# A nanobody against the LolD surface around an exposed tryptophan

The nanobody covered a patch of LolD formed by two helical segments, neighboring strands and short loops. A tryptophan lay in the middle, with acidic, basic and small nonpolar side chains around it. LolD is the ATP-binding protein of the bacterial lipoprotein-releasing system. All structures here were predicted, and each effect on binding was judged from a model's assessment of the interface, with nothing measured.

Target sequence: MVVARLREVSHTIADRVLFDRLSLEVAAGESVAVMGPSGTGKTTLLSVLLGLVRPESGLVEVAGRDLSSMGASARARHRAGHVGMVFQFGELLPELSAMENVMLAAMLAGRRRGPSRDDARKLLAALGIEDVGVPAGAMSGGERQRVAIARAVINRPRLVLADEPTGALDAANRDHVAELLHALPRQWSCGVVVVTHDEKVAWGADRVVTFAGGRLAGVS

Starting nanobody: QVQLVESGGGLVQAGGSLRLSCAASGLTFSNYAMGWFRQAPGKEREFVAAINRSGFPDYADSVKGRFTISRDNSKNTQYLQMNSLKPEDTAVYYCAALRRSFTVNLDSFDYWGQGTQVTVSS

Co-folded model of the target and the binder:
């Protein structure tokens, strides 16, 4: 089942063509790595899937909904319930604890506090975060990324997006976080898109596509 | 019964080329990542190259640019094209198969071939 679809998407930023009839489908149960040189629009691709950037033309469907058919408030609600995001530096609120960061995502999706807290505790424990009360700013990079993964999946999203999620990590933490991300599709019945320049991270994906000339092409 | 059978090894002069093949049977080939490892006498077995299910390759630094891994799912076969061979490439080369892994790890490969000798003379 397709959880994200881009069809013939074109987009220009500052008179530079970023996408030129770009197409991509992501199924539930698969992880897709998107590779390419710096500045090719990989982060903008994720912003389009988040509904934060509206492309000039083409179809963008996420979790069965055409994003162009929704206003800003509807896209925000749709995103909160169906899309998880992992950023390169975690982008956790540094003064909030691991628990509080995850709970914010649950509350934004309209979930009940009590059951969500139980889910968040189990999830953080499964990701190796024992001290859920420590402020995110005091955590190591690897710990922050694991908390960011918990935040991304707490609402049982159809799609998880990751933007250079291991770019600031040493090799051992990179491998661990990549394993967690690539395992999500089967564990959570979601699609995963990882934007990365790291061949070791891309190798773990079910499918690898390369960003070139405003389009995506498969490897081989 | 799973079998991985390497072929294409032999003796070659430095600077030359060889193409190794590994034919797989007893498994659904398209479900496996495939790899090549090598072991020289008196040394530990080392990673050479791997190719995931979708055809994305990974290489050891020592062979990158000289070796190319590929796969043909219709023939249940993977290949290692070895160019610009050096005496230090002399080793027994092993085919390996890995079901659904997210990183290349020596200890995670499920099946191994018997190996094929590659000898590079100066």
């Amino acid at each position: 089942m397709v959880v994200a679809r881009l069809r013939e998407v074109s987009h220009t930023i500052a008179d530079r063509v970023l996408f030129d009839r770009l197409s991509l489908e992501v199924a539930a149960g698969e992880s897709v790595a998107v590779m390419g040189p710096s500045g090719t629009g990989k982060t903008t691709l994720l912003s389009v899937l988040l509904g934060l950037v509206r492309p000039e033309s083409g179809l963008v469907e996420v979790a069965g909904r055409d994003l162009s058919s929704m206003g800003a408030s509807a896209r925000a609600r749709h995103r909160a319930g169906h899309v998880g995001m992992v950023f390169q530096f975690g982008e956790l609120l540094p003064e909030l604890s691991a628990m509080e960061n995850v709970m914010l995502a649950a509350m934004l999706a309209g979930r009940r506090r009590g059951p969500s807290r139980d889910d968040a505790r189990k999830l953080l424990a499964a990701l190796g975060i024992e001290d859920v009360g420590v402020p995110a700013g005091a955590m190591s990079g690897g710990e922050r990324q694991r908390v960011a993964i918990a935040r991304a999946v707490i609402n049982r999203p159809r799609l998880v997006l990751a933007d250079e999620p291991t770019g600031a990590l040493d090799a051992a933490n990179r491998d661990h976080v990549a394993e967690l991300l690539h395992a999500l599709p089967r564990q959570w019945s979601c699609g995963v898109v990882v934007v990365t320049h790291d061949e070791k991270v891309a190798w773990g994906a079910d499918r690898v596509v390369t960003f070139a000339g405003g389009r995506l092409a498969g490897v081989s | 019964q799973v079998q991985l059978v390497e072929s294409g090894g032999g003796l070659v002069q430095a600077g030359g080329s060889l193409r190794l093949s590994c034919a797989a049977s007893g498994l659904t080939f398209s479900n496996y990542a495939m790899g090549w490892f090598r072991q020289a006498p008196g040394k530990e077995r080392e990673f050479v190259a791997a190719i995931n299910r979708s055809g994305f390759p990974d290489y050891a630094d020592s062979v990158k640019g000289r070796f190319t891994i590929s796969r043909d799912n219709s023939k249940n076969t993977q290949y290692l094209q070895m160019n610009s061979l050096k005496p230090e490439d002399t080793a027994v080369y092993y085919c390996a198969a890995l079901r659904r892994s997210f990183t290349v790890n020596l200890d995670s490969f499920d099946y191994w071939g018997q190996g094929t000798q590659v000898t590079v003379s100066s």

Residues were numbered sequentially along each chain, without an antibody numbering scheme. In the starting model, the binder's Ala33, Ala50, Asn52, Phe56, Asp58 and Val104 surrounded target Trp203. Phe56, in CDR2, also reached target Met35, Glu199, Ala202, Val208 and Val219, while Phe102, in CDR3, lay along the helix carrying target Glu179, His182 and Ala183. Each candidate was made from the working design, the best one so far, and compared with it.

## Glycine 55 to asparagine

Changing glycine 55 to asparagine in CDR2 left predicted binding about the same. The glycine had only grazed target Val219, and the asparagine rested against Ser220 at the end of the target chain. Elsewhere, binder Asn52 lost its hydrogen bond to the backbone of target Ala205. This peripheral position seemed to have room for a polar side chain but little to gain from one. The starting sequence remained the working design.

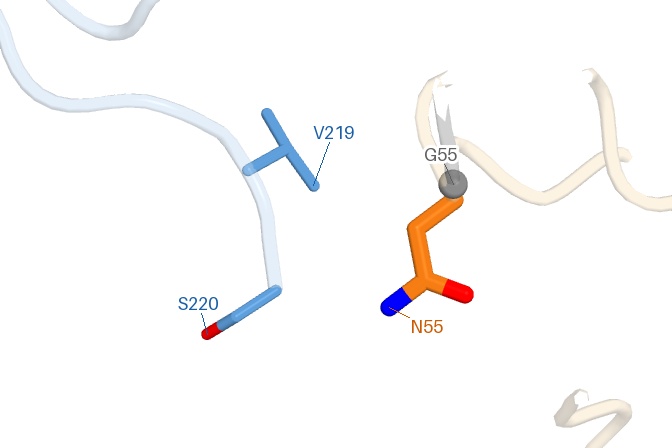
Glycine 55 to asparagine beside target Val219 and Ser220, with the old side chain gray, the new one orange and target residues blue. Here and below, any dashes link polar atoms that lie close in one sampled model; the text follows the consensus of the predictions, so the two can differ.

## Serine 101 to aspartate

With serine 101 changed to aspartate in CDR3, predicted binding was weaker. The serine had made only glancing contact with target Trp203 and Gly204. The candidate could not be placed reliably on the target, so its contacts offered no explanation. A larger, charged group may have fitted poorly in this part of the loop. Ser101 was kept.

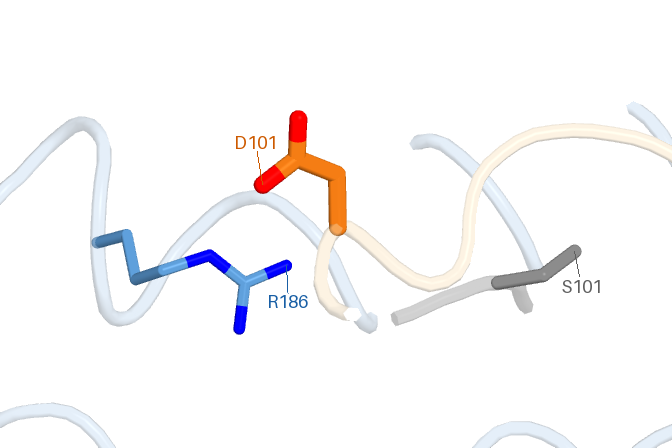
Serine 101 to aspartate, laid onto the earlier design's pose, with target Arg186.

## Asparagine 52 to glycine and serine 101 to threonine

The pairing of asparagine 52 to glycine with serine 101 to threonine was computed to be unfavorable. Asn52, in CDR2, had leaned against target Trp203 and hydrogen-bonded to the backbone of Trp203 and Ala205. Glycine has no side chain to do either job, while threonine adds a branch to the small serine. No dependable binding geometry emerged, and the loss could not be assigned to either mutation alone. Neither was retained.

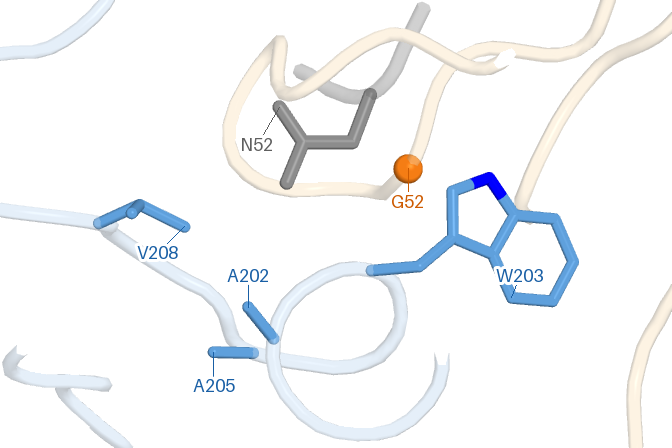
Asparagine 52 to glycine, with target Ala202, Trp203, Ala205 and Val208.

## Asparagine 105 to lysine

Predicted affinity was higher when asparagine 105 was changed to lysine. The asparagine, in CDR3, had no consistent contact with the target, whereas the lysine formed a salt bridge with target Glu179. A long, positively charged side chain plausibly suited this acidic edge of the site because it could span a gap that asparagine could not. Lys105 entered the working design.

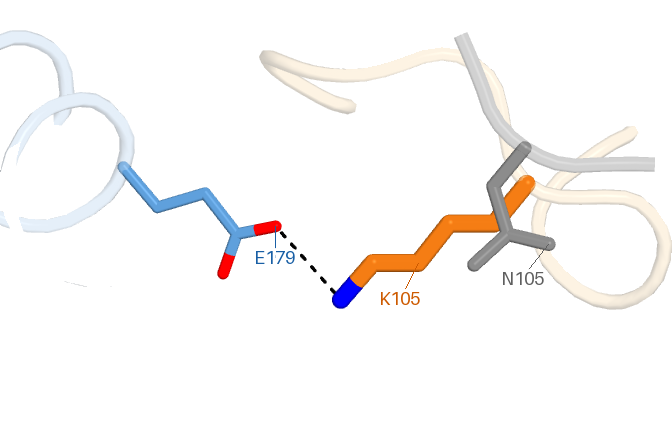
Asparagine 105 to lysine, with target Glu179.

## Asparagine 52 to aspartate

The candidate carrying asparagine 52 to aspartate was predicted to bind much more weakly. Asn52 had sat against target Trp203 and hydrogen-bonded to its backbone, and the mutant's placement was too uncertain to read. Aspartate is nearly the same shape as asparagine, but it is charged and cannot ordinarily donate a side-chain hydrogen bond. The result suggested that the neutral amide mattered beyond its size. Asn52 stayed.

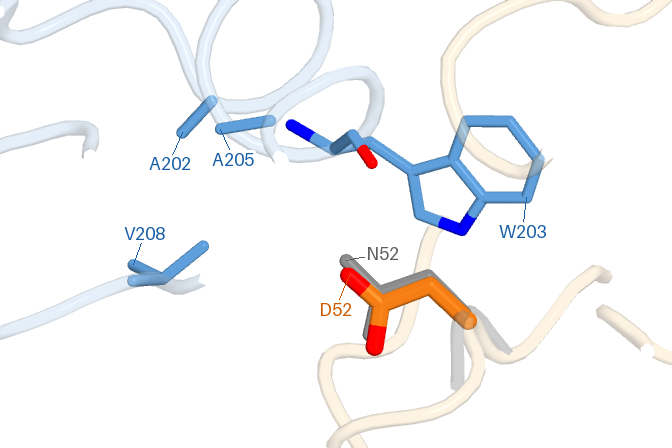
Asparagine 52 to aspartate, laid onto the earlier design's pose, with target Ala202, Trp203, Ala205 and Val208.

## Aspartate 58 to leucine

Changing aspartate 58 to leucine in CDR2 made predicted binding much stronger. The aspartate had formed a salt bridge with target Lys200 and touched Trp203. Leucine gave up the salt bridge and nestled against Glu199, Lys200 and Trp203.

Glutamate and lysine have hydrocarbon stems beneath their charged tips, and together with the tryptophan ring these probably offered a largely nonpolar surface. Covering it, and removing a negative charge near Glu199, may have been worth more than the ion pair. Leu58 joined Lys105 in the working design.

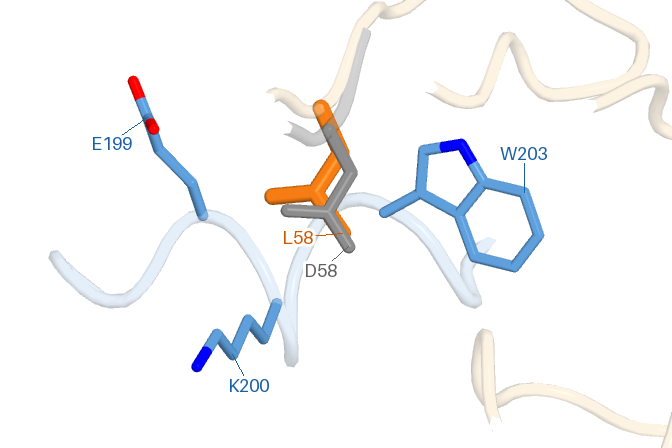
Aspartate 58 to leucine, with target Glu199, Lys200 and Trp203.

## Serine 101 to proline and phenylalanine 102 to leucine

Together, serine 101 to proline and phenylalanine 102 to leucine lowered predicted affinity. Ser101 had brushed target Glu179 in the working design, and the proline instead met Trp203. Phe102 had covered target Glu179, His182, Ala183 and Gly204, of which leucine kept only Glu179.

Binder Phe56 also lost a backbone hydrogen bond to Trp203, and binder Arg100 replaced Arg53 as the positive charge close to target Arg186. Reduced coverage of the helix and an altered loop shape were both possible causes. The pair was dropped.

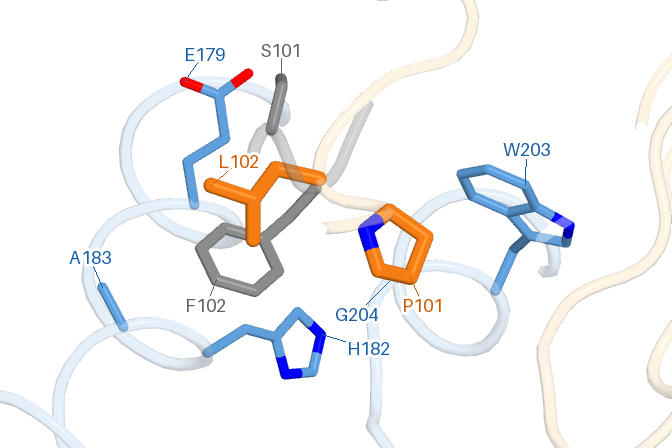
Serine 101 to proline and phenylalanine 102 to leucine, with target Glu179, His182, Ala183, Trp203 and Gly204.

## Asparagine 31 to aspartate and phenylalanine 102 to leucine

Predicted binding was weaker for asparagine 31 to aspartate combined with phenylalanine 102 to leucine. Position 31, in CDR1, made no lasting target contact with either side chain. Leu102 reached target Glu179 and His182 but missed Ala183 and Gly204, which the phenyl ring had covered. Binder Leu98 lost contact with target Trp203, and binder Arg100 came near the like-charged target Arg186.

The contacts pointed toward position 102, although an indirect effect of the added negative charge could not be excluded. The working design was unchanged.

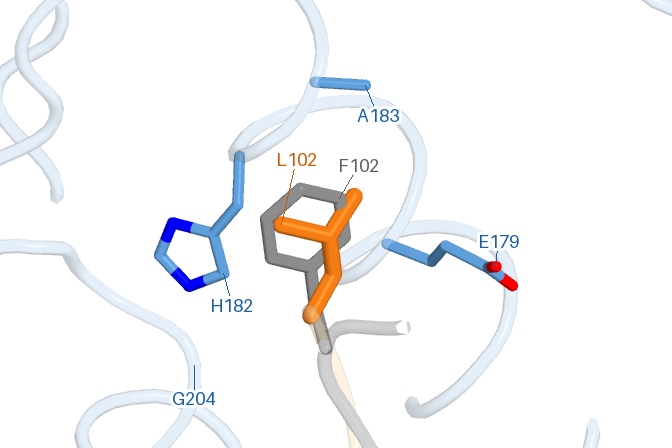
Phenylalanine 102 to leucine, with target Glu179, His182, Ala183 and Gly204.

## Asparagine 52 to phenylalanine

Asparagine 52 to phenylalanine was computed to be strongly unfavorable. The asparagine had touched target Trp203 and bonded to the backbone at Trp203 and Ala205, while the mutant had no trustworthy pose. A phenyl ring is bulkier and cannot make those hydrogen bonds. Glycine, aspartate and phenylalanine all lack the amide, so a need for that group was consistent with every candidate at this position. Asn52 was retained.

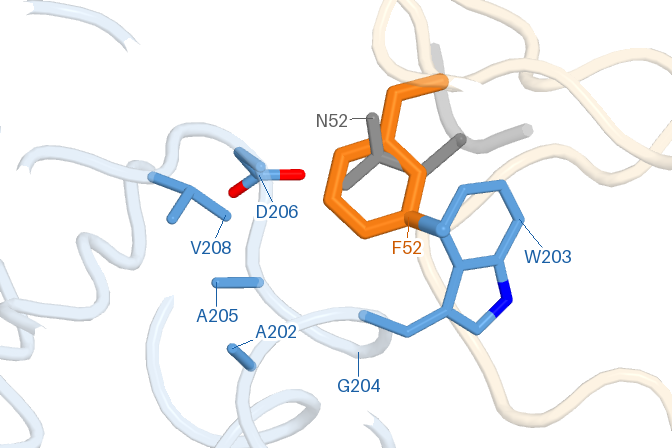
Asparagine 52 to phenylalanine, with target Ala202, Trp203, Gly204, Ala205, Asp206 and Val208.

## Serine 101 to proline

On its own, serine 101 to proline gave weaker predicted binding. The serine's light touch on target Glu179 was replaced by proline contact with Trp203. However, binder Phe56 lost its backbone hydrogen bond to Trp203, and binder Phe102 no longer reached target Gly204. The proline ring may have nudged its neighbors out of position. This mutation could therefore have contributed to the earlier loss alongside Leu102, and it was not kept.

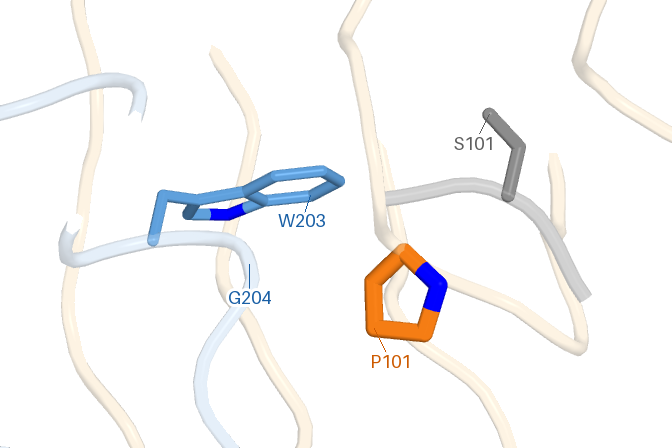
Serine 101 to proline, with the old binder laid onto the new pose, beside target Trp203 and Gly204.

## Threonine 103 to serine and valine 104 to proline

The candidate with threonine 103 to serine and valine 104 to proline was predicted to bind more tightly. Thr103 had rested against target Asp175, whereas the serine only skimmed Glu179 and Trp203. Proline preserved the valine's contact with Trp203, and binder Arg53 lost its salt bridge with target Asp206.

These contacts did not explain the gain. Proline might have steadied CDR3 against the tryptophan, or the smaller serine might have eased the fit, but neither was tested alone. Both were carried into the working design.

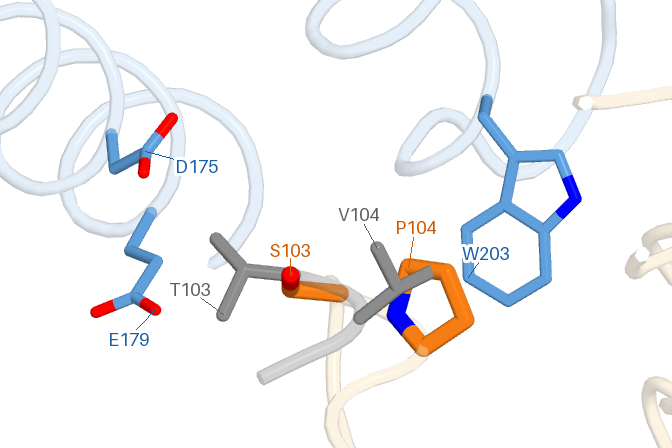
Threonine 103 to serine and valine 104 to proline, with target Asp175, Glu179 and Trp203.

## Serine 103 to asparagine

Predicted affinity was essentially unchanged by serine 103 to asparagine. The serine's faint contacts with target Glu179 and Trp203 gave way to a hydrogen bond with Asp175. Binder Ala50 also gained a backbone hydrogen bond to Trp203, and binder Asn52 bonded to the backbone of target Ala205. New hydrogen bonds often just replace those made with water, which might explain the lack of benefit. Ser103 remained.

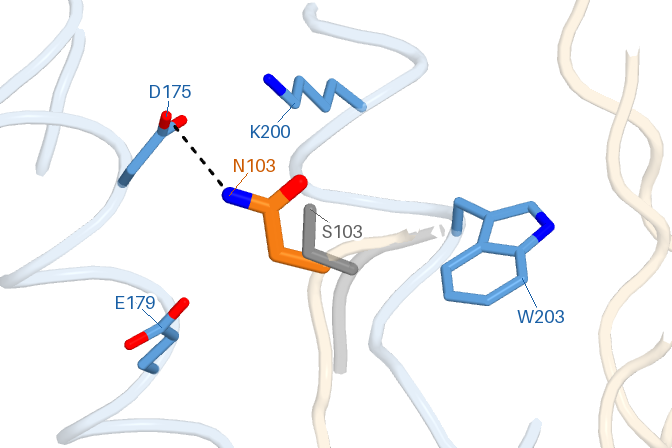
Serine 103 to asparagine, with target Asp175, Glu179, Lys200 and Trp203.

## Phenylalanine 102 to methionine

Changing phenylalanine 102 to methionine was computed to be unfavorable. Methionine kept the contacts with target Glu179, His182 and Gly204 but lost Ala183. Binder Asn52 gained the bond to the Ala205 backbone, and binder Arg53 recovered its salt bridge with target Asp206, without offsetting the loss. Leucine had also missed Ala183, suggesting that a broad, rigid ring covered this helix better than an aliphatic chain. Phe102 was kept.

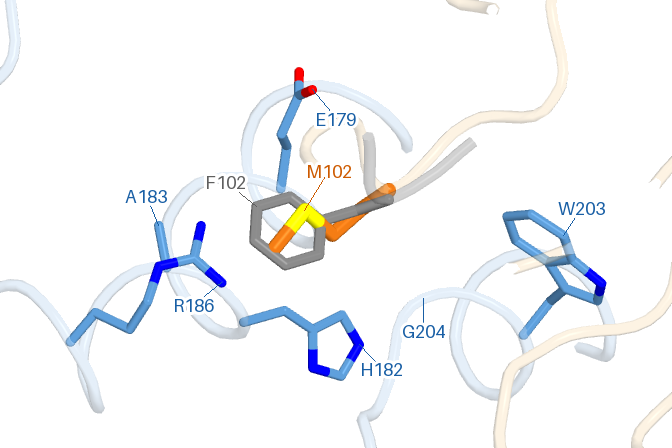
Phenylalanine 102 to methionine, with target Glu179, His182, Ala183, Arg186, Trp203 and Gly204.

## Serine 101 to threonine

With serine 101 to threonine alone, predicted binding was weaker. Both side chains made only marginal contact with target Trp203, so the contacts did not account for the difference. Aspartate, proline and threonine are all larger than serine and have different backbone preferences, hinting at a constraint of space or loop shape. Ser101 stayed in place.

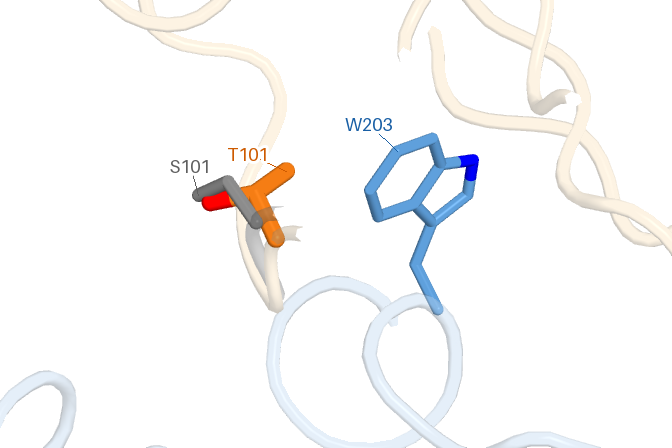
Serine 101 to threonine, with target Trp203.

## The resulting design

The best design carried aspartate 58 to leucine, threonine 103 to serine, valine 104 to proline and asparagine 105 to lysine. Its predicted binding was much stronger than that of the start, and its interface was modelled with confidence. The salt bridge from Lys105 was not among the contacts in this model, leaving its lasting role uncertain.

Final nanobody: QVQLVESGGGLVQAGGSLRLSCAASGLTFSNYAMGWFRQAPGKEREFVAAINRSGFPLYADSVKGRFTISRDNSKNTQYLQMNSLKPEDTAVYYCAALRRSFSPKLDSFDYWGQGTQVTVSS

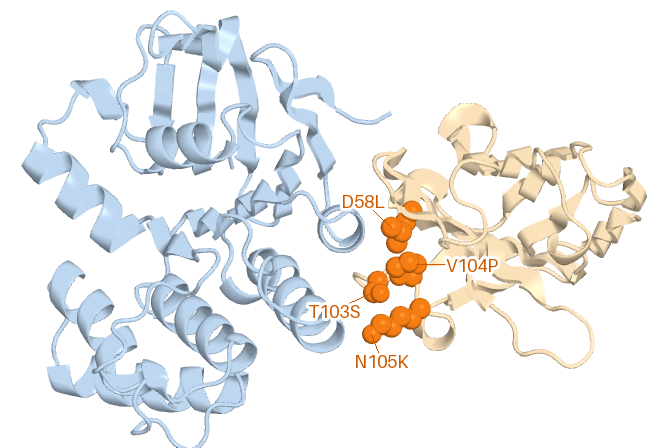
The final complex, with the target pale blue, the binder pale orange and side chains that differ from the start shown as orange spheres.

## What this target wants from a binder

The predictions favored a mostly nonpolar enclosure for target Trp203, supplied by binder Ala33, Ala50, Phe56, Leu58, Leu98 and Pro104, with the neutral amide of Asn52 bonding to the target backbone. Leucine at 58 suited the Glu199 and Lys200 surface far better than aspartate. Aromatic rings flanked this center, with Phe56 reaching toward Met35, Val208 and Val219, and Phe102 lying across Glu179, His182 and Ala183.

At the edges, the models favored lysine at binder position 105 and the pairing of Ser103 with Pro104, while binder Lys64 formed a salt bridge with target Glu199. Positions 55 and 103 tolerated asparagine without benefit. The predictions argued against replacing Asn52, enlarging Ser101 or exchanging the ring of Phe102 for an aliphatic chain, and extra hydrogen bonds or salt bridges did not by themselves ensure higher predicted affinity.